Side-chain changes in a minibinder against a carboxymuconolactone decarboxylase-like protein

The target was a carboxymuconolactone decarboxylase-like domain-containing protein from Rhodospirillales.

Target sequence: MSKFENFMTRDCLVPLIELEDFTPAYKALAKENIKRTGRLANSAKAMAHGEELALAARTFFSVVGAGGSLGQELALLIRLVVSNLKSCVYCTTHQVKALAQMGLAEEKIRNIHAFETHSAFSKEERVALAFAAALTLDSSNIADDICARLKATFSPKQRVEIALVAGAMAVFNSFNDGLRVPMEEGALDVAEAVADSFEEPNTHLPG

Starting binder sequence: MRDVTADELEEIVDNMLDEHELDPHNLDLVYIVVATAFYRAGGDEVSFELFEEAIEEFAIYMEDEVVSWLYDVRDEYFLQ

The two are predicted to dock like this:
Amino acid sequence: MSKFENFMTRDCLVPLIELEDFTPAYKALAKENIKRTGRLANSAKAMAHGEELALAARTFFSVVGAGGSLGQELALLIRLVVSNLKSCVYCTTHQVKALAQMGLAEEKIRNIHAFETHSAFSKEERVALAFAAALTLDSSNIADDICARLKATFSPKQRVEIALVAGAMAVFNSFNDGLRVPMEEGALDVAEAVADSFEEPNTHLPG
Amino acid sequence: MRDVTADELEEIVDNMLDEHELDPHNLDLVYIVVATAFYRAGGDEVSFELFEEAIEEFAIYMEDEVVSWLYDVRDEYFLQ
């Protein structure tokens, strides 16, 4: 069974709460989703069971995931590489779509697996993505050369921002993949291409 | 001063956002301010003070123009 077939046949571990059953606070979050993307994310429907923690988690991600002084593109690239390394079909699909909406990162989306060598990535981007990748794979054993590059390239503030963006994305990778949140119907073609890219090394993401 | 209902505040914010193009970050934060105010109210009416506190809590993350728009909403709809 392909990775996409496995992803499509899994059952979400919580029922999805629909918009008409949201509290006033969570309806506000739903309207943001709808206004930004045209639809309510299934992740939001799953998270609505958690009330107070869901508001805190969404607030944390909205503030931290934006990346502070790193800029929107670099923050999204960090979120993409983390999601890709975690093999989260749901999250990777959403980061691919967010970067594509910017219109500025098409070559970077396609070549995220090769960020260390592909000419689309700046020196600064390669350093940030290398650290985010190492943090994601094994935060207790980040190689000294990766740490040295980080210190040579970014301020202490920016190093903290990179680590927090990467960690914030990993929280939602764990939530969405761990609870088996289903893909929204309108994103199935991107999700299939994402899942296929996870089965072969050095395979391009859909860009 | 008066309390504003969930339906009133949602309509007010939607109308404001129809007049302004916000980047995704500021759009998120406007709705987080609204959601925070409702959550703390514990019902479907929000006071001037809870809305103001929510704006102040998140102001550091928003552009000054966006914060100003939220204070304009406060002044126009809660101070009646």

All structures and shifts in binding described here were computed, not measured.

The first round made the change F58H in the binder's third helix, and the modelled interface improved. F58 had packed against target T59, whereas histidine only grazed it. Reduced contact does not explain the gain, though a smaller, more polar ring may have suited the spot beside a threonine. This variant became the incumbent, the design on which further changes were made and against which they were judged.

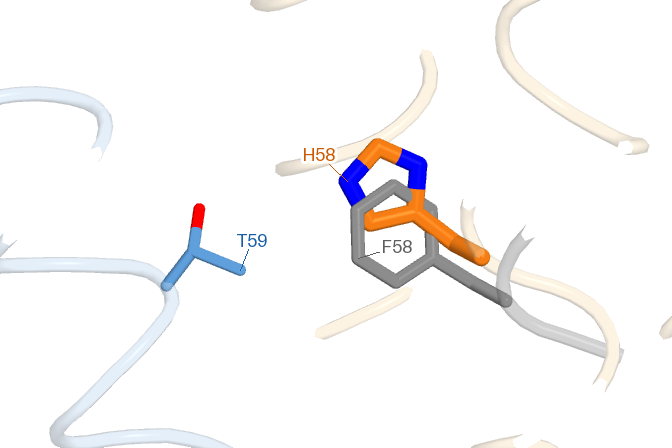
F58H beside target T59, with the old side chain in gray, the new one in orange and the target in blue. Dashes in these pictures mark polar contacts in a single prediction; the text follows the consensus of the predictions, so the two can differ.

With F38G, in the second helix, the design was predicted to bind far worse. F38 had rested on target P24 and A25, and the glycine variant could not be placed with confidence. Glycine probably left this nonpolar patch uncovered and may also have loosened the helix.

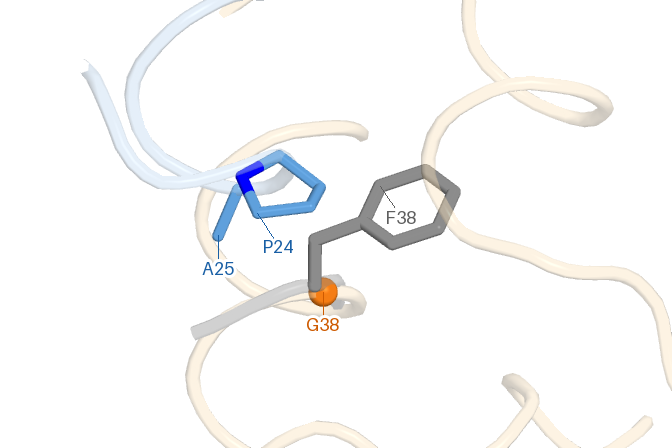
F38G with target P24 and A25.

Round three tried Y31R, and the modelled interface deteriorated sharply. The tyrosine, also on the second helix, had lain across target A28, K31, E32 and K35. No reliable pose emerged with arginine, perhaps because its positive charge sat poorly near those lysines despite the neighboring glutamate.

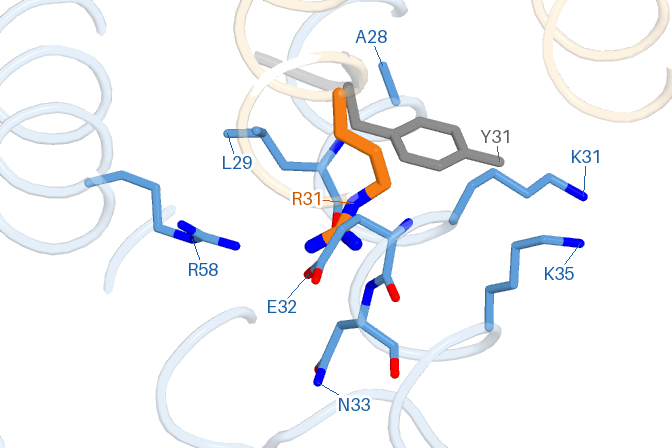
Y31R laid onto the earlier design's pose, near target A28, K31, E32 and K35.

The pair H25V/T36V was predicted to bind worse. Binder H25 had hydrogen-bonded to the backbone of target S62 and packed against A66, but valine, whose side chain cannot form hydrogen bonds, only brushed them. Binder position 36 lost its faint contact with target L55. New packing of binder D28 on target S62, and of binder L29 on target V63, did not compensate. The missing hydrogen bond was a plausible cause, though the changes were not separated.

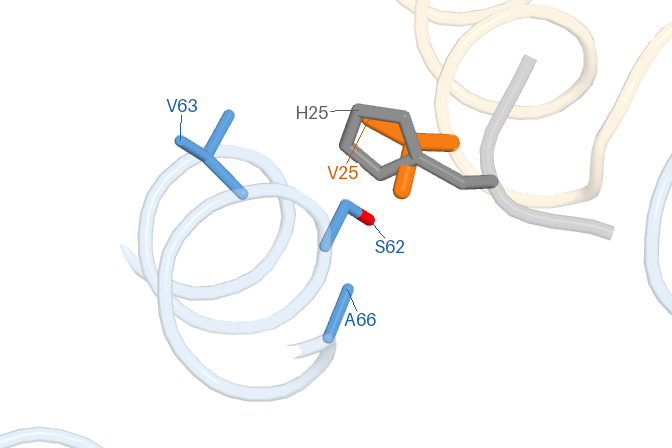
H25V with target S62, V63 and A66.

Next came D14N/A35T, under which the modelled interface deteriorated greatly. Binder D14, on the first helix, had just reached target K35, while binder A35 had nestled against target A25 and L29. The variant had no dependable pose. A branched threonine may have crowded the alanine's site, or removing a negative charge near the lysine may have mattered.

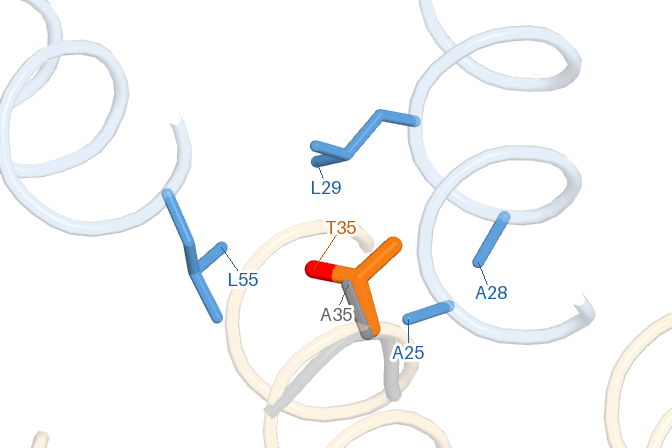
A35T laid onto the earlier design's pose, among target A25, A28, L29 and L55.

T36Y, in round six, was predicted to bind much worse. The threonine had made only glancing contact with target L55, yet tyrosine left the binder's placement uncertain. With so little contact to lose, a lack of room for the ring seemed the likelier explanation. The incumbent still carried F58H alone.

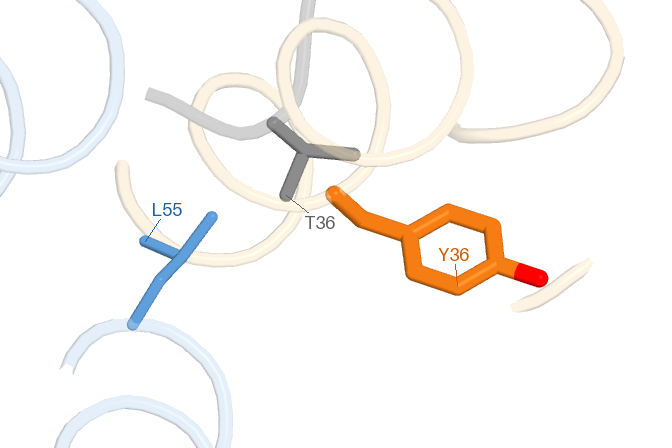
T36Y beside target L55.

Round seven introduced F38L, and the design was predicted to bind better. Leucine covered target P24 and A25 just as phenylalanine had, so the contacts did not account for the difference. Read alongside F38G, the result suggested that this patch needed a hydrophobic partner and accommodated an aliphatic one more comfortably than a ring. F38L joined F58H in the incumbent.

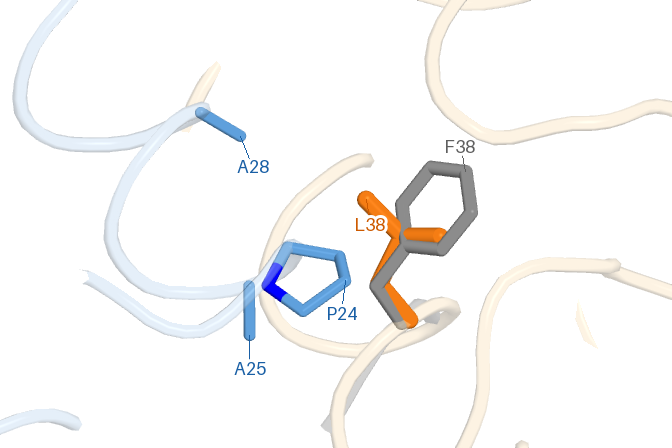
F38L with target P24, A25 and A28.

After L27K/A35L, the modelled interface deteriorated severely. Binder L27 had skimmed target E32 and K35, whereas lysine held no steady contact. The binder adopted a different pose, with its residue 35 against target F7 and L188 instead of A25 and L29. Leucine may have been too large for the original site, although the lysine could also have contributed.

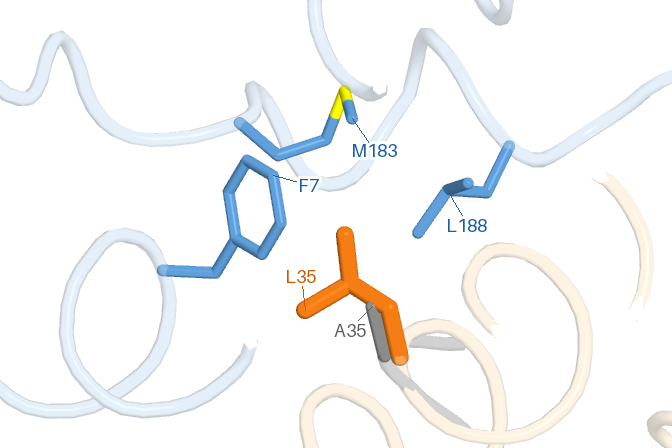
A35L with target F7, M183 and L188, the old binder laid onto the new pose.

The loop change G43L gave a design predicted to bind far worse. Glycine had lightly touched target P24, and the leucine variant had no convincing placement. Glycine permits close approaches and unusual backbone angles, and losing either could have been responsible.

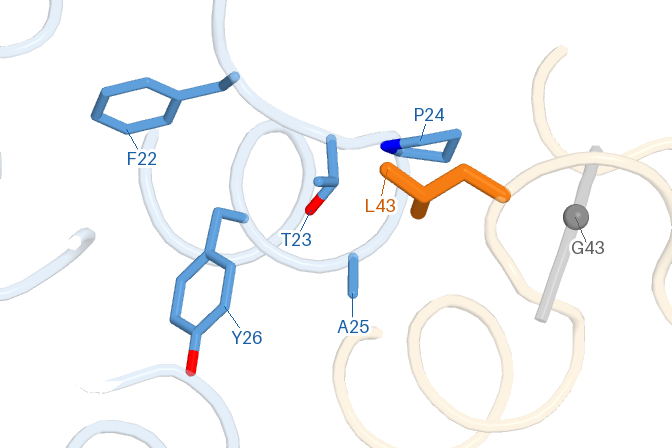
G43L laid onto the earlier design's pose, beside target F22 through Y26.

Round ten combined L17I/L27A, and the modelled interface improved. Both leucines had been marginal, with binder L17 grazing target K35 and binder L27 grazing target E32 and K35. Afterwards I17 had no steady contact and A27 only brushed target E32. Elsewhere, binder D14 gained a salt bridge to target K35, and binder E10 and Y31 settled against target A28. In exchange, binder H25 lost its hydrogen bond to target S62, binder D28 its packing on target E32, and binder Y31 its packing on target K31. The pair may have let the helices seat differently, though neither change could be credited alone. Both were carried forward.

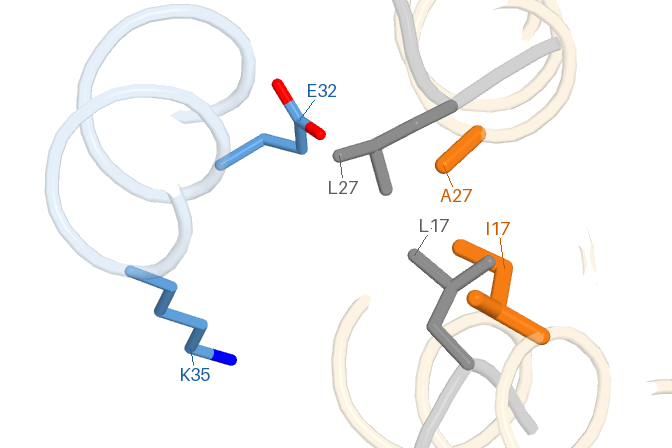
L17I/L27A with target E32 and K35.

A35R was predicted to bind much worse than this incumbent. Alanine had fitted against target A25 and L29, while arginine yielded no trustworthy pose. As a lone change, it supported what the paired threonine and leucine changes had suggested, that this site had room for little more than a methyl group.

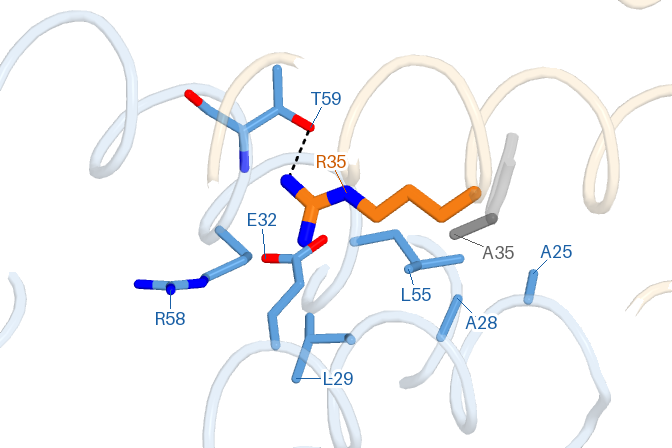
A35R among target A25, A28, L29, L55 and R58.

With D28T, predicted binding stayed about level. Binder D28 had formed a salt bridge with target R58 and a hydrogen bond with S62, but sat near the like charge of E32. Threonine instead hydrogen-bonded to target E32 and packed against it, while binder A35 lost its packing on target A25. Gains and losses apparently cancelled, and the incumbent kept D28.

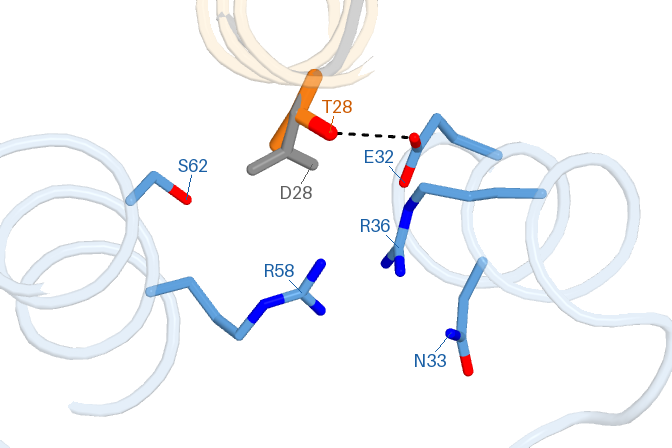
D28T with target E32, R58 and S62.

Round thirteen tested L38Y, and the modelled interface deteriorated markedly. Tyrosine retained leucine's contacts with target P24 and A25 and also reached A28, on which binder E10 no longer packed. The larger, hydroxyl-bearing ring may have displaced its neighbor, a reminder that touching more of the target need not help.

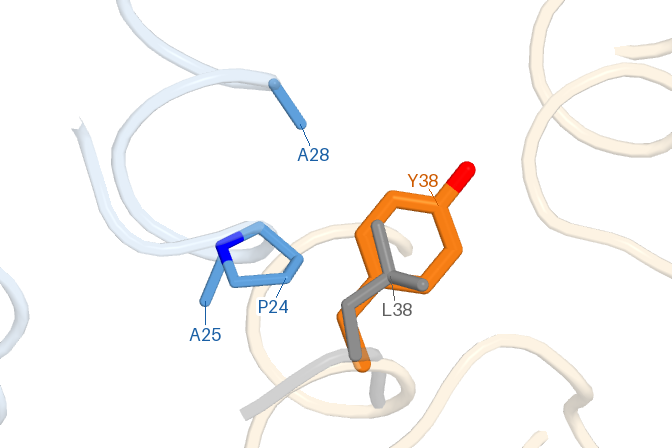
L38Y with target P24, A25 and A28.

Y61K, on the third helix, produced a variant expected to bind far worse. Tyrosine had leaned on target V63, and with lysine the complex could not be modelled confidently. A flexible, charged side chain was probably a poor substitute for a ring against that hydrophobic valine.

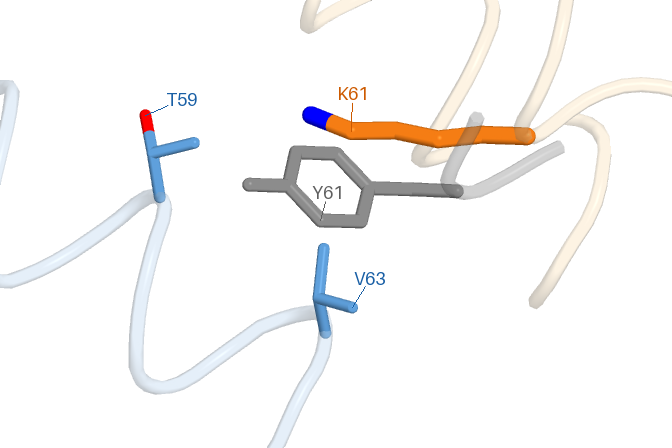
Y61K with target T59 and V63.

When D7E/I32A was tried, the modelled interface deteriorated steeply. Binder D7 had formed a salt bridge with target K31, which glutamate did not keep. Binder I32 had packed against target T59, whereas alanine scarcely reached L29 and T59. Binder H25 regained its bond to the target S62 backbone, but binder D28 lost its links to target R58 and S62, and binder A35 its packing on target A25. Removing bulk from the middle of the interface may have unsettled it, though the share due to D7E was unknown.

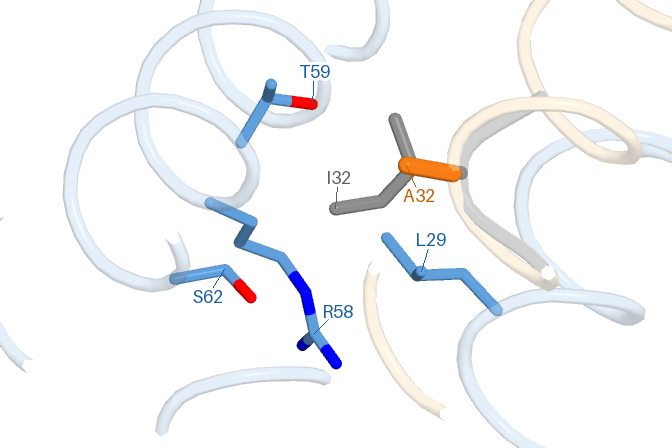
I32A with target L29, R58, T59 and S62.

Round sixteen paired E10M/Y31V, and the design was predicted to bind better. Methionine kept binder E10's packing on target A28 and K31 while giving up the salt bridge to K31. Valine kept the tyrosine's contacts with target A28 and E32 and added L29. Hydrogen bonds formed from binder H25 to the target S62 backbone and from binder Y39 to target E52. Binder D14, rather than D28, now lay near the like charge of target E32. Aliphatic side chains may have better suited target A28 and L29, though neither change was tested alone. Both were kept.

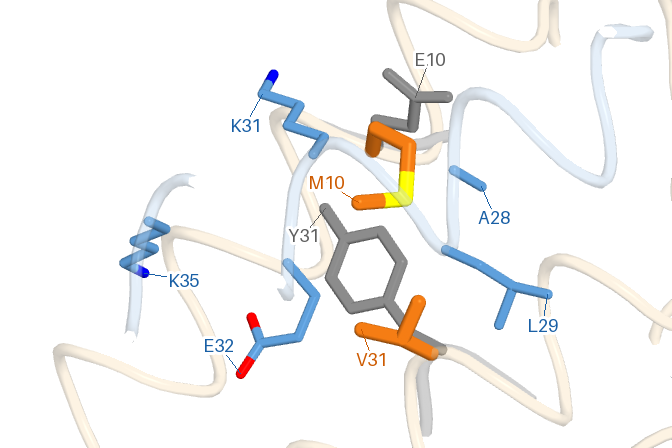
E10M/Y31V with target A28, L29, K31, E32 and K35.

The best design overall carried E10M/L17I/L27A/Y31V/F38L/F58H. Its interface was modelled with confidence, and it was predicted to bind far better than the start.

Final binder sequence: MRDVTADELMEIVDNMIDEHELDPHNADLVVIVVATALYRAGGDEVSFELFEEAIEEHAIYMEDEVVSWLYDVRDEYFLQ

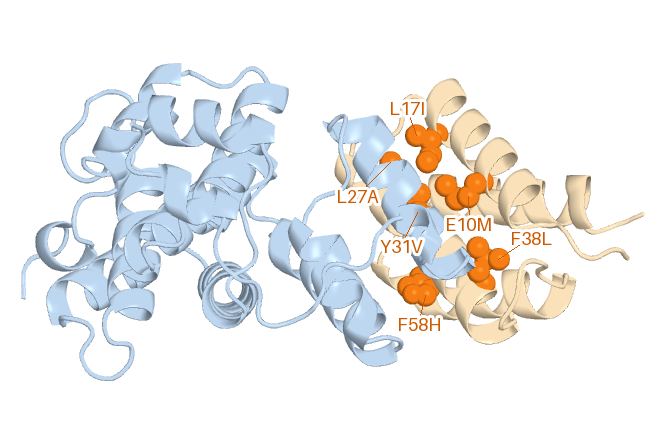
The whole final complex, with the target in pale blue, the binder in pale orange and side chains that differ from the start as orange spheres.

Against this target, the predictions favored a second helix with closely sized nonpolar side chains. Binder V31 met target A28 and L29, the bulkier I32 met target R58 and T59, the small A35 met target A25 and L29, and the aliphatic L38 met target P24 and A25. Aromatic residues extended this face, with binder Y61 on target V63 and binder Y39, which was never varied, on target E51, E52 and L55. From the first helix, M10 covered target A28 and K31.

Around that core, the favored design set acidic binder D14 against target K31 and K35, binder D18 against target K35, and binder D28 against target R58, although threonine served about as well at 28. Binder H25 supplied a hydrogen bond to the target S62 backbone, and histidine was preferred to phenylalanine at binder position 58. The predictions argued against giving the binder bulky side chains at 35, 36 or 43, positive charge at 31 or 61, and glycine or tyrosine at 38. Less certainly, because they came in pairs, valine at 25 and alanine at 32 were also disfavored.